# Side-chain swaps in a minibinder against 4-carboxymuconolactone decarboxylase

The target is 4-carboxymuconolactone decarboxylase from Rhodobacterales. The site is a mostly helical surface where arginines and acidic residues lie among small alanines, and it faces a 77-residue, three-helix binder.

Target sequence: MSERMKQGMATRRRVLGNAHVDRAEAAKDGFDAPFQEMITEAAWGHVWSRGTITDRERSMLTIALLAGLGNDAELALHVRATANTGASREDVLEALMHVAIYAGVPRANHAIGIAKRTFEEMGAA

Starting binder, the first running best: DLREFTLRMFEDAKRIAKELRDAGIAGPQYSDEEFLSRATDFITDYVYNERKKNPDLSYEELLRIAAEIVRKVFRRR

In silico complex, binder last:
């Protein structure tokens, strides 16, 4: 295993949490393993592991992009990830206000609904 | 092993989420698809994390507790 892959896996666990990563690793098989390994190295090893900006800031960027693209499941995942990255509820709202301006108010409203449900679920745990 | 436990936990969480959906637990803010996905993730994460924090609680008790929390949190607003 490359050093970048080791770092990518560690960063992935730090950001998304061990429960999520253990599930993803358990579900991985011969069909998708090359893709999952490439993404772990690329996204987590090469991008998220950079120190130029913080995990908090990366969360805000990621949430805005996912909300703007309409990827609801990944958005919910990354809202849950804010417990690990340090982005506050206020930070999430700020990101979604940017989505309203640059991707549209209906898109942002939809994403706000997802964020609210996700925060409520996190608080109950 | 850990992989087998993780897959079993996920399958049990899916079964429980379906039972709760069939019992009419999901509030109107959730489509069926959204409820099943989010409830399954919630139950799985809860059992995974709480099992480590509360080793005296059995796996089955953790599933019951998670389901009860889903009943309260995912209800009508």
């Amino acid at each position: 295993m490359s050093e970048r892959m080791k770092q990518g896996m560690a960063t992935r666990r730090r950001v998304l949490g061990n429960a999520h990563v253990d599930r993803a690793e358990a579900a991985k098989d011969g069909f998708d393993a090359p893709f999952q390994e490439m993404i772990t190295e690329a996204a987590w090893g090469h991008v998220w592991s950079r120190g130029t900006i913080t995990d908090r800031e990366r969360s805000m960027l990621t949430i805005a992009l996912l909300a703007g693209l309409g990827n609801d499941a990944e958005l919910a995942l990354h809202v849950r990830a804010t417990a690990n990255t340090g982005a506050s509820r206020e930070d999430v709202l700020e990101a979604l206000m940017h989505v309203a301006i640059y991707a549209g108010v209906p898109r942002a409203n939809h994403a706000i609904g997802i964020a609210k449900r996700t925060f409520e679920e996190m608080g109950a745990a | 092993d850990l992989r087998e436990f993780t897959l079993r936990m996920f399958e049990d969480a899916k079964r429980i989420a379906k039972e709760l959906r069939d019992a009419g637990i999901a509030g109107p803010q959730y489509s069926d698809e959204e409820f099943l996905s989010r409830a399954t993730d919630f139950i799985t994460d809860y059992v995974y994390n709480e099992r480590k924090k509360n080793p005296d609680l059995s796996y089955e008790e953790l599933l019951r507790i998670a389901a009860e929390i889903v009943r309260k949190v995912f209800r009508r607003r």

All structures here are computed rather than measured, so read every effect on binding as a prediction.

## 1. Tyr30 to Lys

In our computational screen, Tyr30 to Lys is predicted to weaken binding. The binder's loop tyrosine rests against the target's Arg117 and hydrogen-bonds to its Glu121. The variant has no reliable modelled pose, perhaps because lysine gives up the ring and brings positive charge near an arginine.

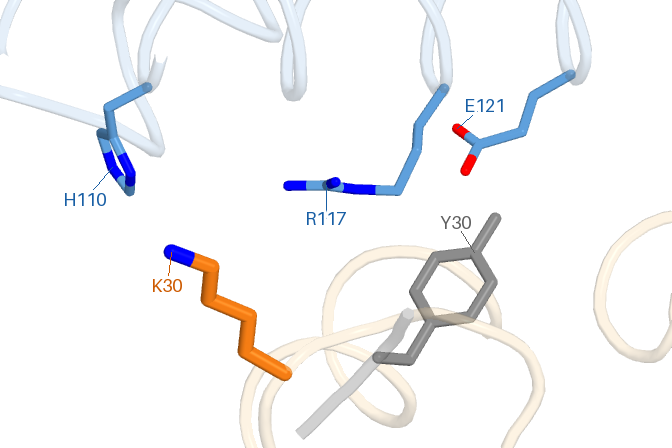
Tyr30 to Lys is overlaid on the earlier pose near His110, Arg117 and Glu121, with the old side chain gray, the new one orange and target residues blue. Each close-up shows one of several predicted models, with close polar atoms joined by dashes; the text goes by what most predictions agree on, which may be fewer bonds.

## 2. Phe10 to Trp, Glu34 to Met, Phe42 to Ile

Set against the running best, the variant with Phe10 to Trp, Glu34 to Met and Phe42 to Ile has inferior predicted binding. The original residues contact the target's Arg23, Arg117 and Ala125, respectively. Methionine cannot keep Glu34's salt bridge, but with three swaps and an uncertain pose, the cause stays open.

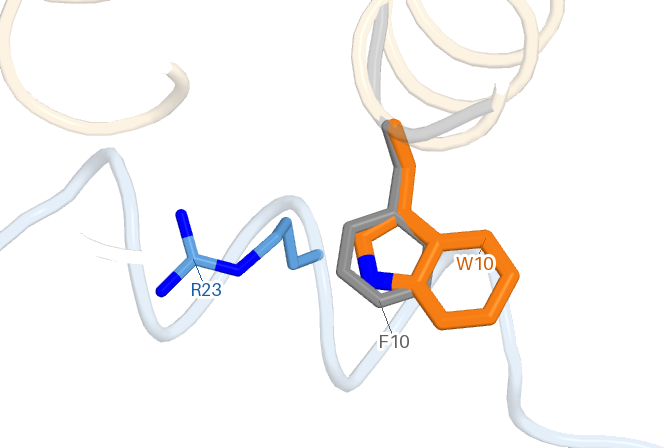
Phe10 to Trp is overlaid on the earlier pose beside the target's Arg23.

## 3. Phe42 to Met

Modelled with the target, the Phe42 to Met variant is seemingly a weaker binder. Phe42, on the second helix, lies against the target's Ala125. Methionine is also hydrophobic, yet the variant finds no dependable placement, suggesting that the ring's shape matters.

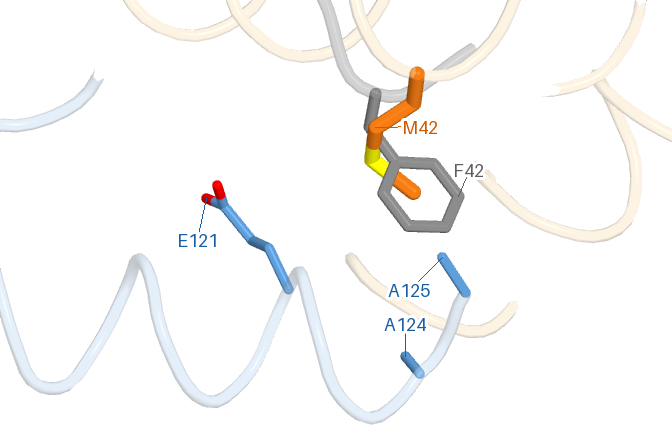
Phe42 to Met is shown with the target's Glu121, Ala124 and Ala125.

## 4. Arg3 to Met

Introduced into the running best, Arg3 to Met produces a predicted loss in binding. Arg3, on the first helix, touches the target's Ala26 and hydrogen-bonds to its backbone. Methionine's side chain cannot donate that bond, which may explain why the docking becomes uncertain.

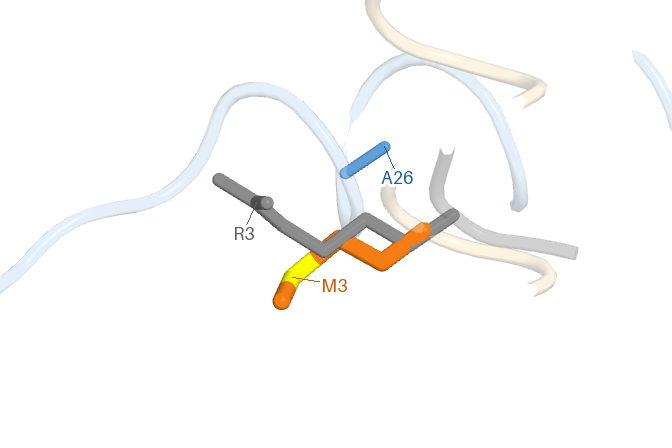
Arg3 to Met is shown beside the target's Ala26.

## 5. Arg3 to His, Glu34 to Ala, Arg38 to Lys

After Arg3 to His, Glu34 to Ala and Arg38 to Lys, the binder is expected to hold the target more loosely than the running best does. Arg38, on the second helix, hydrogen-bonds to the target's Thr118 and forms a salt bridge with its Glu121. Lysine keeps the charge with fewer hydrogen-bond donors, histidine shortens the reach toward target Ala26, and alanine cannot pair with target Arg117. No clear pose emerges, and any of these could contribute.

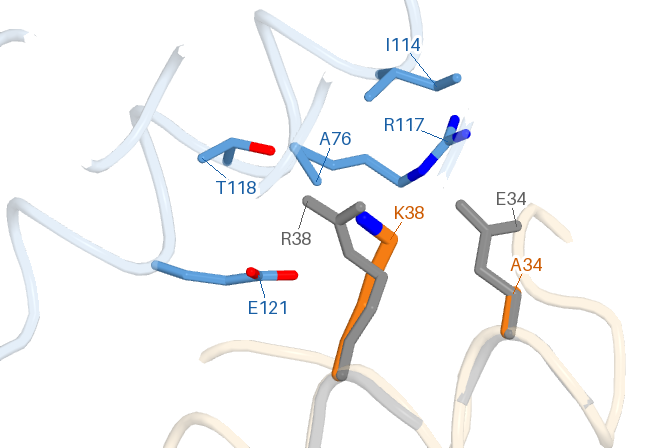
Arg38 to Lys and Glu34 to Ala are overlaid on the earlier pose near the target's Ile114, Arg117, Thr118 and Glu121.

## 6. Phe42 to Val

Phe42 to Val is predicted to weaken binding, and the complex cannot be modelled with confidence. Small, branched valine may fall short of the target's Ala125. Together with the methionine and isoleucine variants, this suggests that hydrophobicity alone is not enough here.

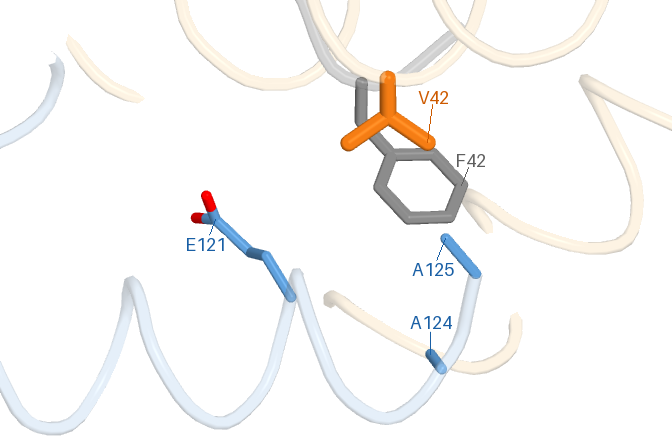
Phe42 to Val is shown with the target's Glu121, Ala124 and Ala125.

## 7. Leu7 to Asn, Glu34 to Ile, Asp45 to Glu

Compared with the running best, the variant carrying Leu7 to Asn, Glu34 to Ile and Asp45 to Glu is computed to bind less well. It puts a polar group where leucine meets the target's Ala26, removes the acid facing its Arg117, and lengthens the acid paired with its Arg23. The pose is unresolved, and the three effects cannot be separated.

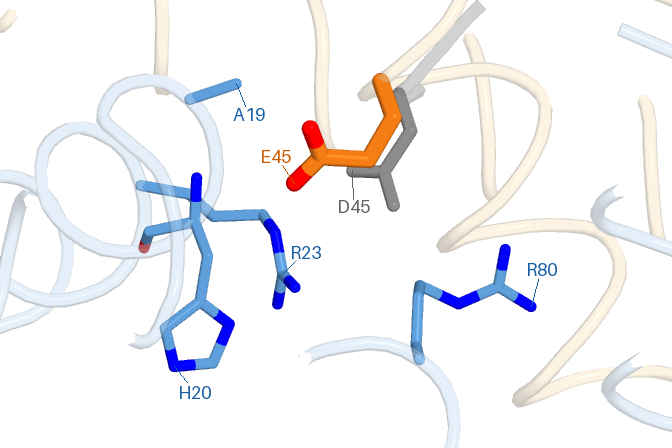
Asp45 to Glu is shown with the target's Ala19, His20, Arg23 and Arg80.

## 8. Leu7 to Asp

In the model, the Leu7 to Asp variant appears to be a weaker binder, with no settled position on the target. Leu7, on the first helix, makes a nonpolar contact with the target's Ala26. A methyl group offers a carboxylate nothing in return for shedding water, so aspartate is probably a poor match.

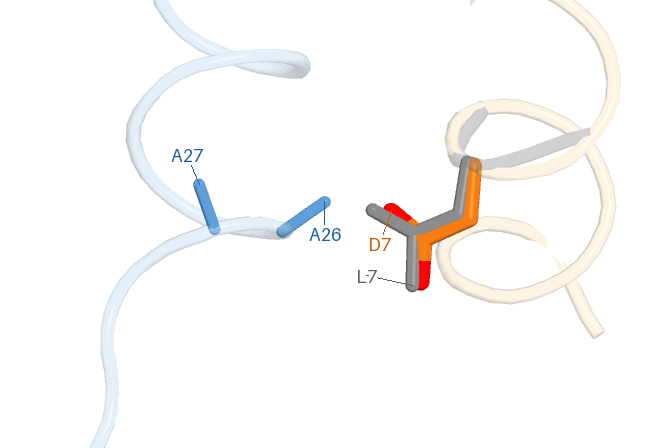
Leu7 to Asp is overlaid on the earlier pose near the target's Ala26 and Ala27.

## 9. Leu7 to Phe, Gln29 to Lys, Tyr48 to Phe

Together, Leu7 to Phe, Gln29 to Lys and Tyr48 to Phe produce a predicted loss in binding. Tyr48, on the second helix, lies across the target's Asn18, Ala19 and Asp22, and phenylalanine lacks the hydroxyl that bonds to Asp22. The other swaps add bulk by target Ala26 and positive charge by target Arg117. Without a trustworthy pose, none can be singled out.

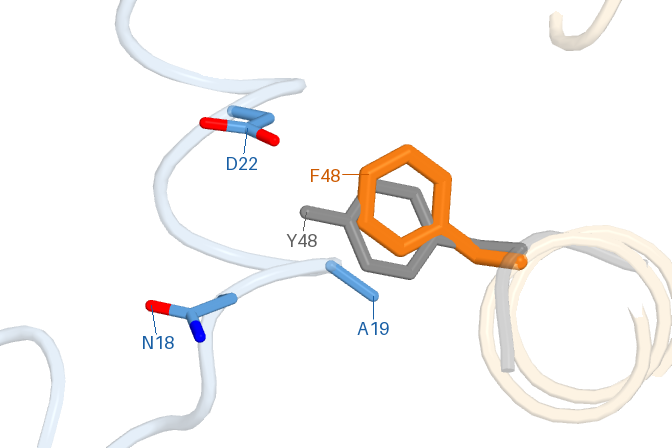
Tyr48 to Phe is overlaid on the earlier pose with the target's Asn18, Ala19 and Asp22.

## 10. Leu7 to Tyr, Tyr48 to Asn, Phe74 to Lys

After Leu7 to Tyr, Tyr48 to Asn and Phe74 to Lys, the predicted grip is looser than that of the running best. Position 7 grows, while two rings disappear: Tyr48 from the target's Asn18 patch, and Phe74, in the binder's tail, from the target's Glu121. Lost packing is a plausible cause, though the pose is too uncertain to tell.

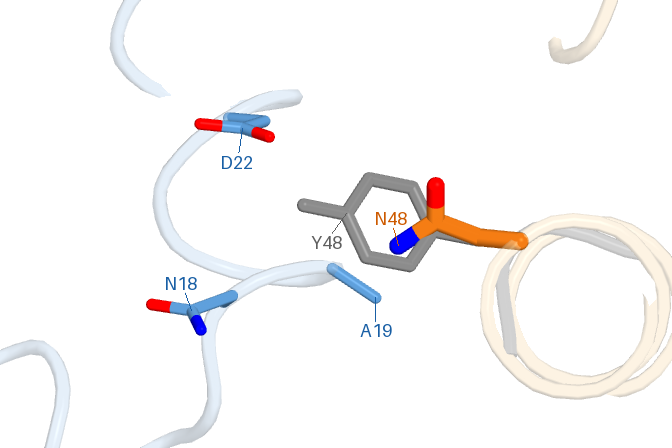
Tyr48 to Asn is overlaid on the earlier pose with the target's Asn18, Ala19 and Asp22.

## 11. Leu7 to Trp, Glu34 to Ala, Phe74 to Tyr

The combination of Leu7 to Trp, Glu34 to Ala and Phe74 to Tyr is predicted to weaken binding, and it yields no convincing pose. Tryptophan may crowd the target's Ala26, alanine forfeits the bridge to its Arg117, and tyrosine adds a hydroxyl to the ring by its Glu121. Their shares are unknown, and the starting design remains the running best.

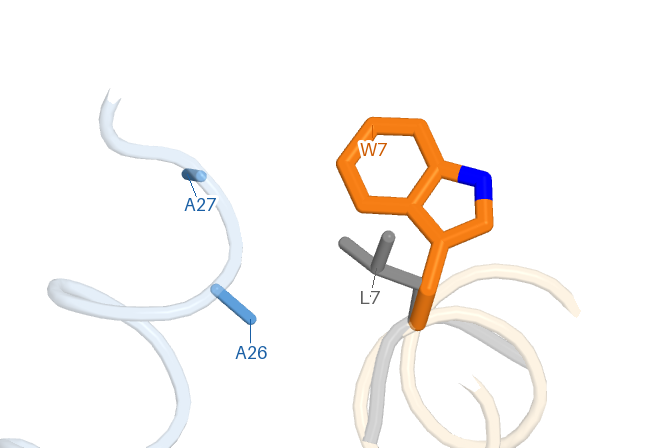
Leu7 to Trp is overlaid on the earlier pose near the target's Ala26 and Ala27.

## 12. Thr44 to Tyr

Set against the running best, the Thr44 to Tyr variant has far superior predicted binding. Threonine, on the second helix, touches only the target's Arg23. Tyrosine keeps that contact, extends onto the target's Ala19 and hydrogen-bonds to its backbone. A long ring with a polar tip seems to fill space that threonine cannot reach.

Elsewhere, the binder's Arg38 gains a hydrogen bond to the backbone of target Ile114, while its Asp45 loses the salt bridge to target Arg23. This variant becomes the running best.

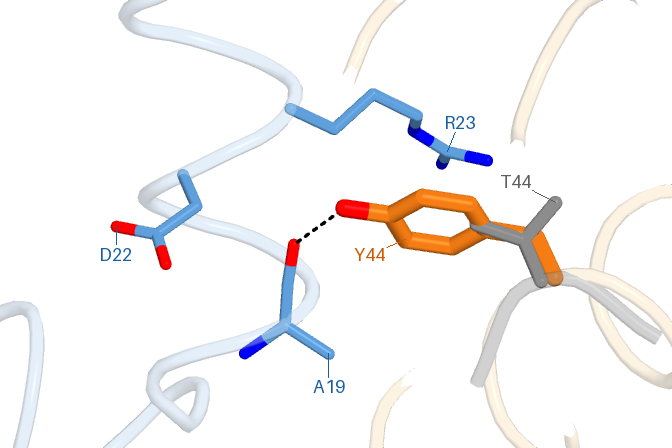
Thr44 to Tyr is shown with the target's Ala19, Asp22 and Arg23.

## 13. Gln29 to Arg

Modelled in the complex, the Gln29 to Arg variant is seemingly no different as a binder. The loop glutamine only grazes the target's Arg117, whereas arginine leans on it and forms a salt bridge with the target's Glu120. Nearby like charge or the cost of ordering a long side chain may offset the new bridge. The swap is not kept.

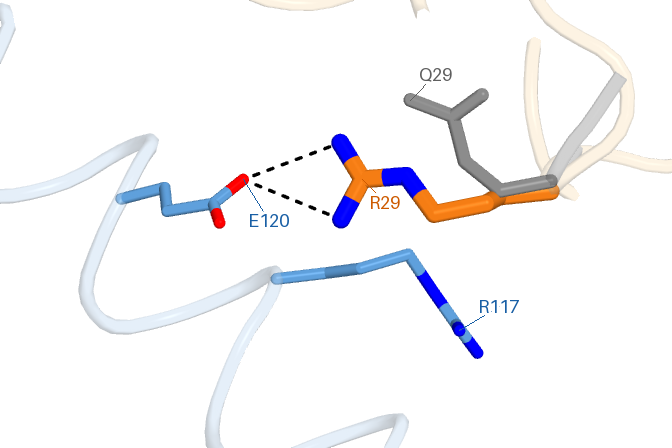
Gln29 to Arg is shown with the target's Arg117 and Glu120.

## 14. Phe10 to Asp

Introduced into the running best, Phe10 to Asp produces a predicted gain in binding. Both side chains, on the first helix, touch the target's Arg23, but aspartate adds a salt bridge. Complementary charge appears to serve better here than a ring.

The binder's Val73 also picks up target Glu120, while Thr6 loses touch with target Arg23, and Arg38 loses its bond to target Ile114 and its packing against target Glu121. Asp10 joins Tyr44 in the running best.

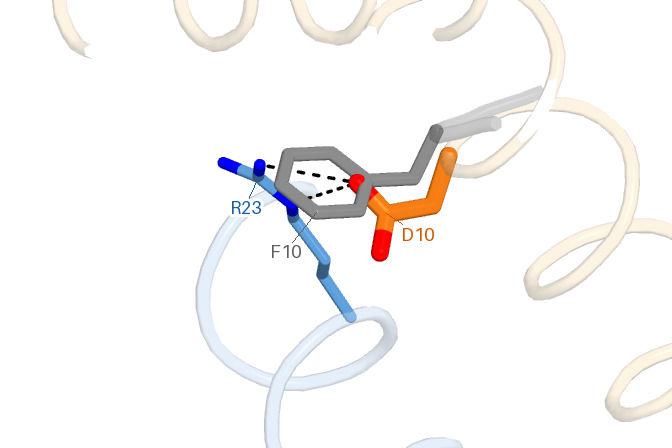
Phe10 to Asp is shown beside the target's Arg23.

## 15. Ile69 to Lys

After Ile69 to Lys, the binder is expected to hold on about as tightly as the running best does. Isoleucine, on the third helix, just brushes the target's Ala124, while lysine hydrogen-bonds to that residue's backbone. The binder's Arg38 regains packing on target Glu121 but nears the like-charged target Arg80, and Val73 leaves target Glu120. These shifts may cancel, and the running best stands.

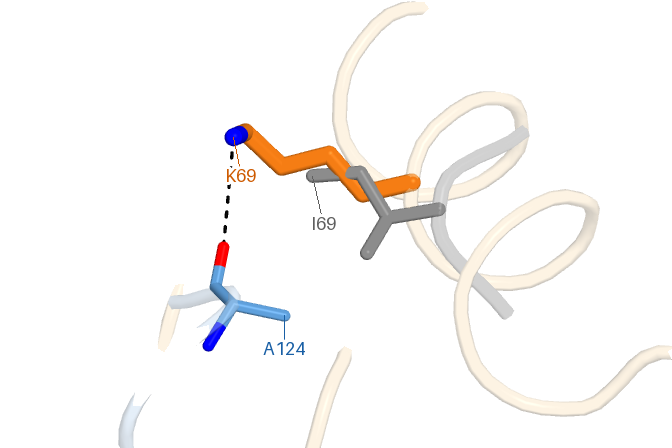
Ile69 to Lys is shown beside the target's Ala124.

## 16. Asp1 to Met, Thr6 to Val, Ile69 to Lys

In our screen, Asp1 to Met, Thr6 to Val and Ile69 to Lys are together predicted to strengthen binding. Asp1 has no lasting contact, and methionine skims the target's Asp22. Valine keeps threonine's contacts with target Asp22 and Ala26 and adds Arg23. Lys69 again bonds to the backbone of target Ala124, and Val73 again leaves target Glu120.

Since Lys69 alone makes little difference, the gain probably involves one or both of the other swaps, perhaps through better nonpolar packing or the removal of an acid near target Asp22. All three are kept.

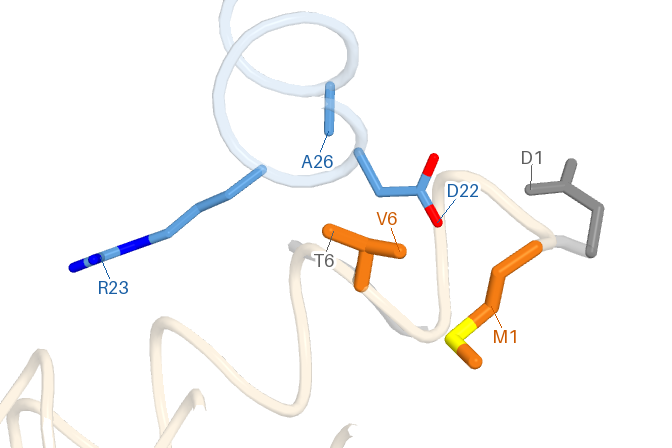
Thr6 to Val and Asp1 to Met are shown with the target's Asp22, Arg23 and Ala26.

## What this target wants

The best design overall carries Met1, Val6, Asp10, Tyr44 and Lys69. It has a confidently modelled interface and is predicted to bind far better than the start.

Final binder: MLREFVLRMDEDAKRIAKELRDAGIAGPQYSDEEFLSRATDFIYDYVYNERKKNPDLSYEELLRIAAEKVRKVFRRR

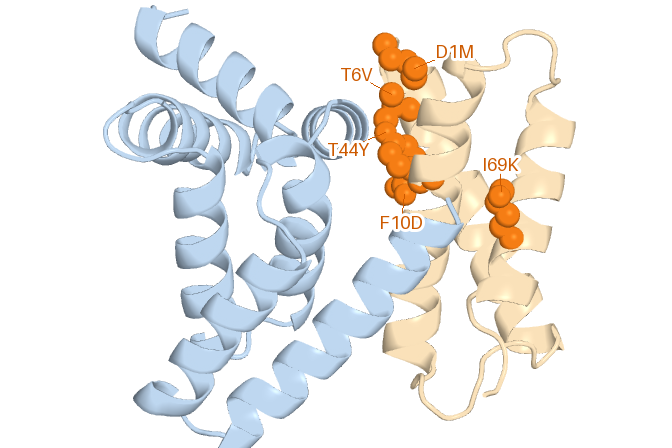
The final complex shows the target in pale blue, the binder in pale orange and the changed side chains as orange spheres.

Around the target's Ala19 and Arg23, the predictions favor tyrosine at binder position 44, the largest single gain, and aspartate at 10. Tyr48 adds packing and a bond to target Asp22. At target Ala26, they favor Arg3 for its backbone bond and modest aliphatic side chains at 6 and 7, although Val6 is never tested alone.

Across the rest of the site, the modelled interface keeps rings at binder positions 30, 42 and 74 against the target's Arg117-to-Ala125 stretch. Binder acids meet target arginines (Glu34 with Arg117, Asp41 with Arg23 and Arg80), and binder Arg38 and Arg77 meet target Glu121 and Glu120.

The predictions argue against methionine at 3, aspartate at 7, lysine at 30, and methionine or valine at 42. Replacing Glu34, Arg38, Tyr48 or Phe74 also looks risky, though that evidence comes only from combined swaps. An extra polar contact at 29 or 69 brings no predicted gain by itself.